# Editing a minibinder against a DUF4158 protein

The target is a DUF4158 domain-containing protein from the Bacillus cereus group.

Target sequence: MTSIERTAYPRFKQNLTRKELNEIYTVTYEENQFAHRVARGTIPVFSLLVMLKSFQRLGYFPRPKDIPSVVIHHIRSSLRISNETEPNFRTKSIYRHQKVIREHLQVLPFGKDALHVATNAIYKASQVMDNPADLINVSIEELIKERYELPAFS

Starting binder sequence: FSEFIKIADEWAEEAVISPNFTDEERARFIGKVATFILVAPSASTNKDDRAEAEKLEKEIKEDAKKL

All structures and binding changes here come from a computational model, not from measurement.

## Round 1: Gly31→Ala

Gly31, in the binder's second helix, only grazes the target's Ile122 and Ser126. Could Gly31→Ala give the binder a tighter predicted hold?

Prediction: Yes, a much tighter hold. Ala31 rests against the target's Tyr123. The added methyl group probably fills a small gap, and alanine also favors a helix more than glycine does. This design becomes the template, the running best on which further edits are made.

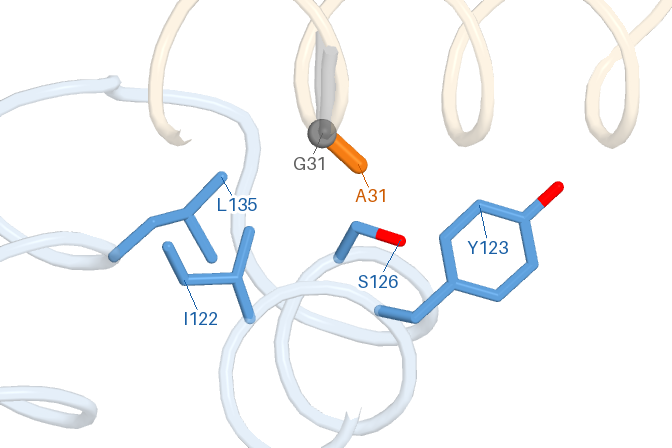
Gly31→Ala, with the old side chain in gray, the new one in orange, and target residues Ile122, Tyr123, Ser126 and Leu135 in blue. Throughout, dashed lines are the polar contacts of just the one model drawn; some don't hold up in repeat predictions, and the text doesn't count them.

## Round 2: Val39→Ile

Val39, further along the binder's second helix, contacts the target's Phe110. With Val39→Ile, would the modelled binder hold on more firmly?

Prediction: Yes, more firmly. Ile39 keeps that contact and reaches target Leu115, while binder Leu38 now meets target Ile136. The extra carbon seems to cover this hydrophobic patch more fully. The edit joins the template.

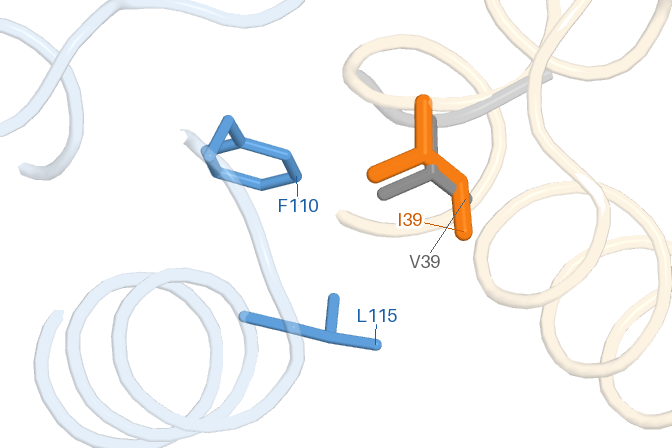
Val39→Ile beside the target's Phe110 and Leu115.

## Round 3: Ala27→Ser

Binder Ala27, in the second helix, lies against target Ser126 and hydrogen-bonds to it through its own backbone. What is the expected affinity change for Ala27→Ser?

Prediction: None to speak of. Ser27 stays against the same residue and bonds to that residue's backbone. Trading one hydrogen bond for another probably gains little, and the template keeps alanine.

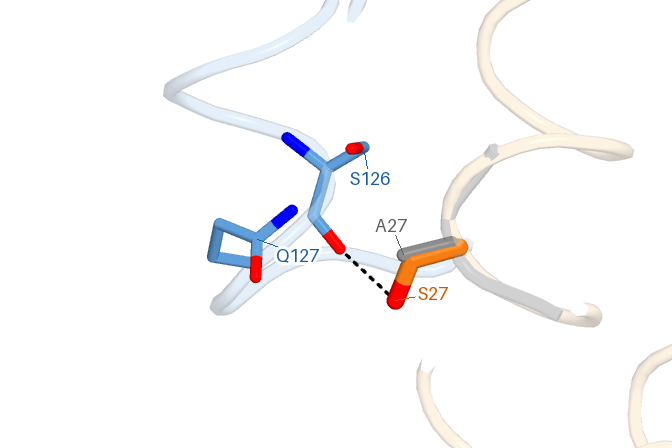
Ala27→Ser with the target's Ser126 and Gln127.

## Round 4: Leu38→Phe

Leu38, in the binder's second helix, touches the target's Ile136 and Pro151. Could Leu38→Phe tighten the computed hold?

Prediction: No, the hold stays similar. The ring retains both partners and adds the target's Tyr9, Ala118, Ser139, Ile140 and Leu143, while binder Ala12 parts from target Pro132. Accommodating the ring may cost as much as its wider reach earns. Leucine stays.

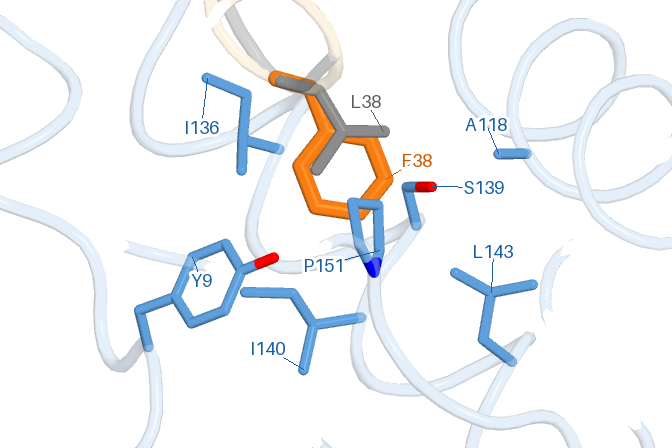
Leu38→Phe among target residues including Tyr9, Ile136, Ser139 and Pro151.

## Round 5: Asp9→Glu

Asp9, in the binder's first helix, touches target Thr2 and Ser3, hydrogen-bonding to the serine's side chain and backbone. Given Asp9→Glu, would the binder be expected to grip more firmly?

Prediction: No, about as firmly as before. Glu9 reproduces these interactions, which suggests that either length of acidic side chain serves. Elsewhere, binder Ala31 meets target Ile122, and binder Ala12 leaves target Pro132. The template is unchanged.

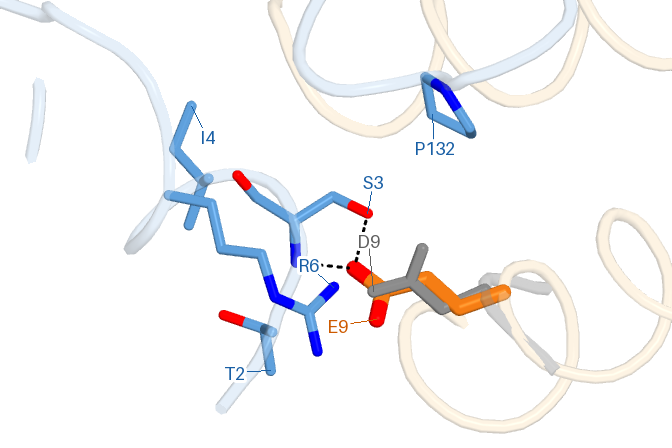
Asp9→Glu with the target's Thr2, Ser3, Ile4, Arg6 and Pro132.

## Round 6: Ile39→Ala

Ile39, in the binder's second helix, spans the target's Phe110 and Leu115. What affinity change is expected for Ile39→Ala?

Prediction: A large decrease. Ala39 reaches only Leu115. Binder Leu38 and Ala12 also lose target Ile136 and Pro132, respectively, and the backbone of binder Ala27 no longer bonds to target Ser126. Since isoleucine also outperforms valine, the likely lesson is that this patch needs hydrophobic bulk. The template keeps isoleucine.

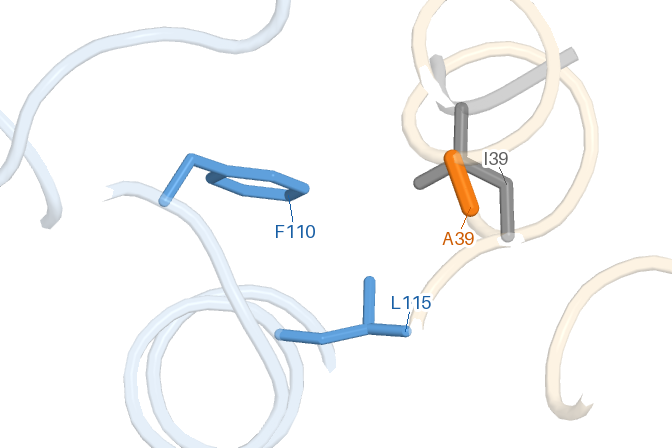
Ile39→Ala beside the target's Phe110 and Leu115.

## Round 7: Asp49→Ala

Asp49, in the binder's third helix, sits against the target's Phe110. Could Asp49→Ala give a tighter hold in the model?

Prediction: Yes, a tighter hold. Ala49 has no lasting contact with the target, but binder Asp48 now touches target Gly111, while binder Ala12 loses target Pro132. Removing a carboxylate from beside an aromatic ring may spare the cost of stripping water from a charge, though the contacts alone do not establish this. The edit is carried into the template.

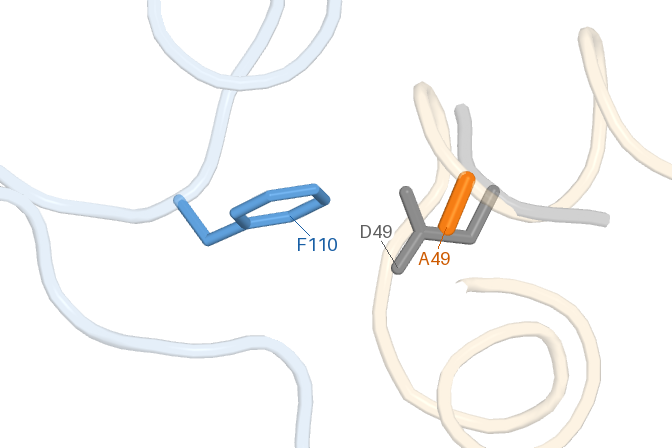
Asp49→Ala with the target's Phe110.

## Round 8: Thr35→Val

Thr35, in the binder's second helix, just brushes the target's Thr119 and Ile122. With Thr35→Val, would the predicted grip be firmer?

Prediction: No, about as firm as before. Val35 settles against both residues, but hydrogen bonds from binder Glu24 to target Tyr123 and from binder Ala27 to target Ser126 disappear. Closer packing and lost bonds may cancel out. Threonine stays.

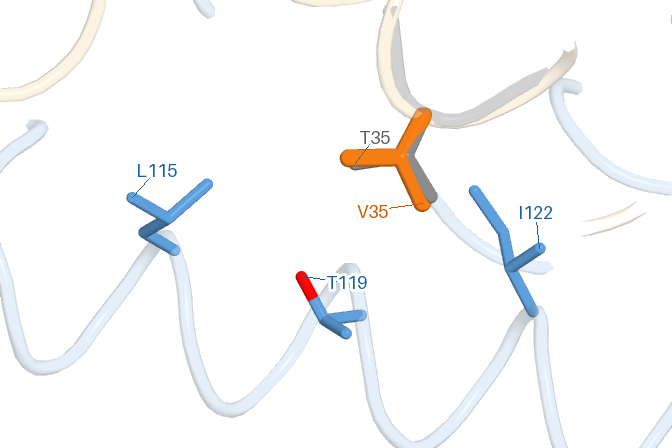
Thr35→Val with the target's Leu115, Thr119 and Ile122.

## Round 9: Leu38→His

In the current template, Leu38 of the second helix contacts the target's Tyr9, Ile136 and Pro151. What is the expected affinity change for Leu38→His?

Prediction: Essentially none. His38 keeps those neighbors and forms hydrogen bonds with target Tyr9 and Ser139. These bonds may only repay the cost of burying a polar ring. The template retains leucine.

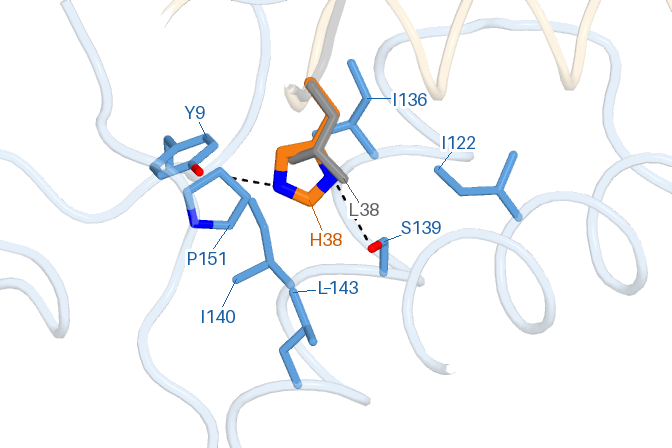
Leu38→His among target residues including Tyr9, Ile136, Ser139 and Pro151.

## Round 10: Asn46→Asp

Asn46, in a binder loop, hydrogen-bonds to the backbone of target Phe110. Could Asn46→Asp strengthen the predicted hold?

Prediction: No, the hold is much the same. Asp46 only skims target Phe110 and Gly111, and binder Ile39 and Asp48 lose their respective contacts with them. Aspartate lacks the amide hydrogen-bond donor, which could account for the missing bond, but the contacts do not explain why the losses cost so little. The edit is not kept.

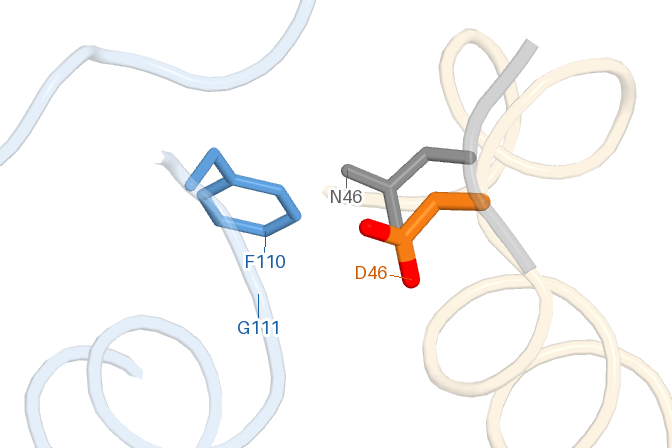
Asn46→Asp near the target's Phe110 and Gly111.

## Round 11: Asp63→Glu

Asp63, in the binder's third helix, has no consistent partner on the target. With Asp63→Glu, would the modelled binder hold on more firmly?

Prediction: No, about as firmly as before. Glu63 finds no partner either. Preserving the charge away from the interface presumably changes little, and the template keeps aspartate.

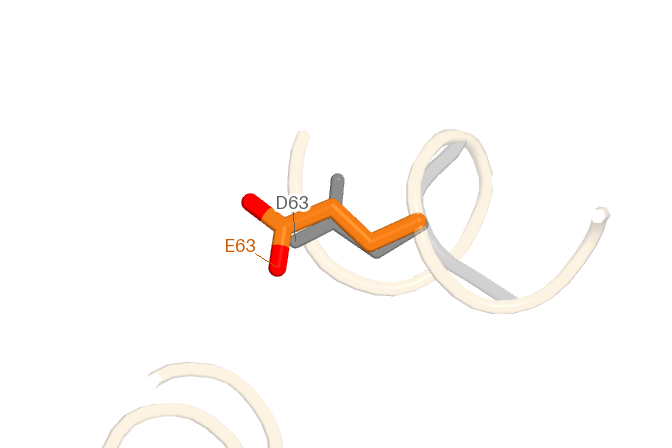
Asp63→Glu, with no target residue near enough to be shown.

## Round 12: Val16→Lys

Val16, in the binder's first helix, leans on the target's Asp130. How is affinity expected to change with Val16→Lys?

Prediction: Hardly at all. Lys16 touches the same aspartate, and binder Arg28 gains a hydrogen bond to target Tyr123. No salt bridge appears between the lysine and aspartate, perhaps because water satisfies both charges. Valine stays.

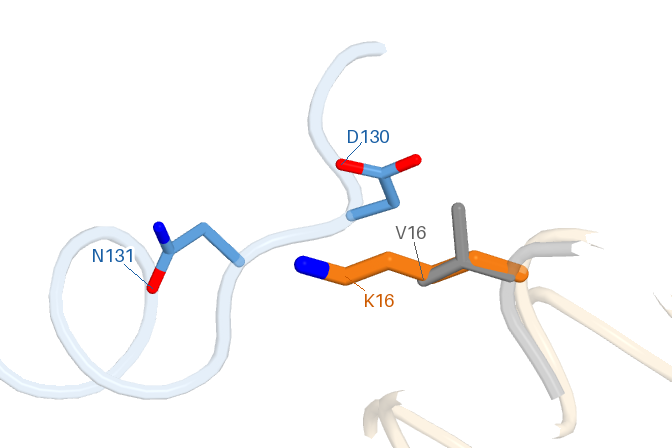
Val16→Lys with the target's Asp130 and Asn131.

## Round 13: Ala31→Leu

Ala31, in the binder's second helix, rests on the target's Tyr123. Could Ala31→Leu give a tighter computed hold?

Prediction: No, a much looser hold. Leu31 touches target Ile122, Tyr123 and Ser126, but binder Glu24 and Ala27 lose their hydrogen bonds to the target, and binder Val16 leaves target Asp130. Leucine probably wedges the helices apart, in a space that glycine underfills and alanine fits. The template keeps alanine.

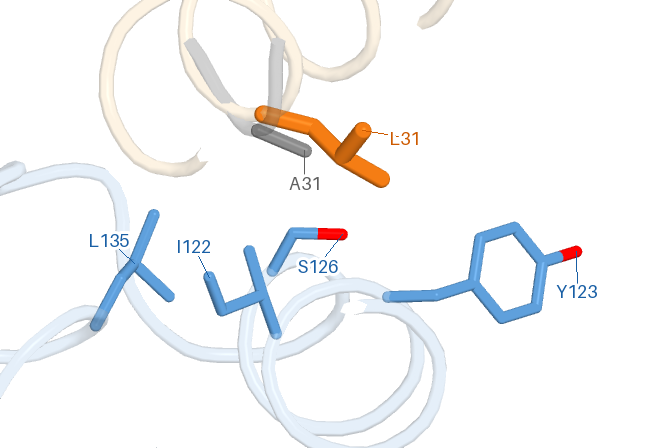
Ala31→Leu with the target's Ile122, Tyr123, Ser126 and Leu135.

## Round 14: Ile30→Leu

Ile30, in the binder's second helix, lies against the target's Asp130 and Pro132. Given Ile30→Leu, would the binder be predicted to hold more firmly?

Prediction: No, about as firmly as the template. Leu30 keeps the aspartate contact and gives up the proline, which suggests that the exact branching matters little here. Isoleucine stays.

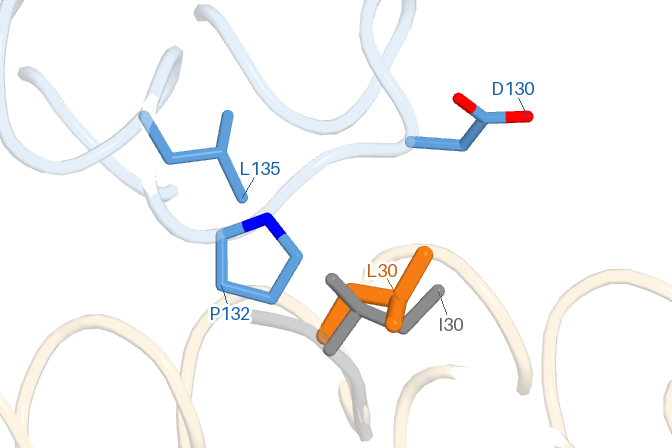
Ile30→Leu with the target's Asp130, Pro132 and Leu135.

## Round 15: Glu13→Pro

Glu13, in the binder's first helix, makes only glancing contact with target Arg6. What is the expected affinity change for Glu13→Pro?

Prediction: None of note. Pro13 has no persistent target contact, and binder Ala12 regains target Pro132. Proline usually strains a helix, and the contacts do not show why it is tolerated here. The template keeps glutamate.

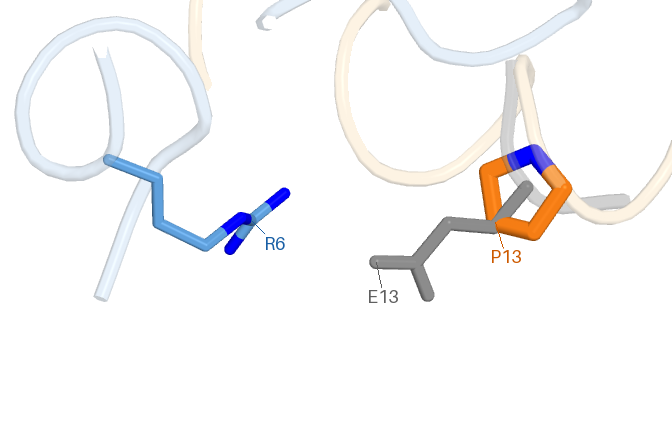
Glu13→Pro with the target's Arg6.

## Round 16: Ile37→Val

Ile37, in the binder's second helix, contacts the target's Ile4 and Ile136. Could Ile37→Val tighten the modelled hold?

Prediction: No, the hold stays similar. Val37 reaches both partners, and binder Ile5 picks up target Thr2. The shorter hydrophobic side chain appears sufficient but offers no advantage, so the template is unchanged.

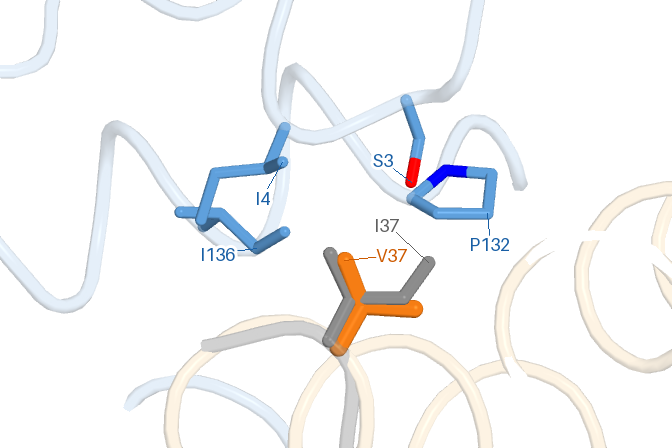
Ile37→Val with the target's Ser3, Ile4, Pro132 and Ile136.

## What the predictions favor

The best design combines Gly31→Ala, Val39→Ile and Asp49→Ala. It is predicted to bind far better than the starting binder, and its interface is modelled with confidence.

Final binder sequence: FSEFIKIADEWAEEAVISPNFTDEERARFIAKVATFILIAPSASTNKDARAEAEKLEKEIKEDAKKL

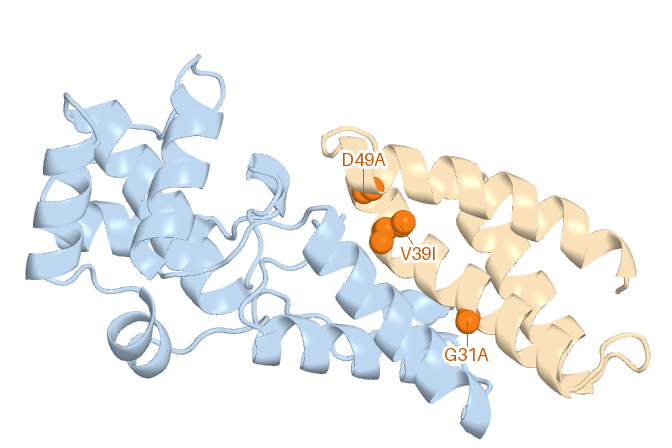
The final complex, with the target in pale blue, the binder in pale orange, and side chains that differ from the start as orange spheres.

The predictions favor an interface built on the binder's second helix, with side chains sized to their spaces. Position 31 does best with a small alanine against target Tyr123, and position 39 with a bulkier isoleucine across target Phe110 and Leu115. In the third helix, alanine is preferred at position 49 to an aspartate against target Phe110.

Binder positions 30, 34, 37 and 38 supply further nonpolar contact around target Ile122, Pro132, Leu135, Ile136 and Pro151. Positions 30 and 37 accept similar aliphatic residues, 38 accepts phenylalanine or histidine without gain, and 34 is untested. Binder Asp9, Glu24, Ala27, Asn46 and Asp48 add hydrogen bonds, though none is shown to be essential.

The predictions argue against glycine or leucine at binder position 31, a shortened side chain at 39, and aspartate at 49. They favor a close fit along the second helix over simply adding contacts.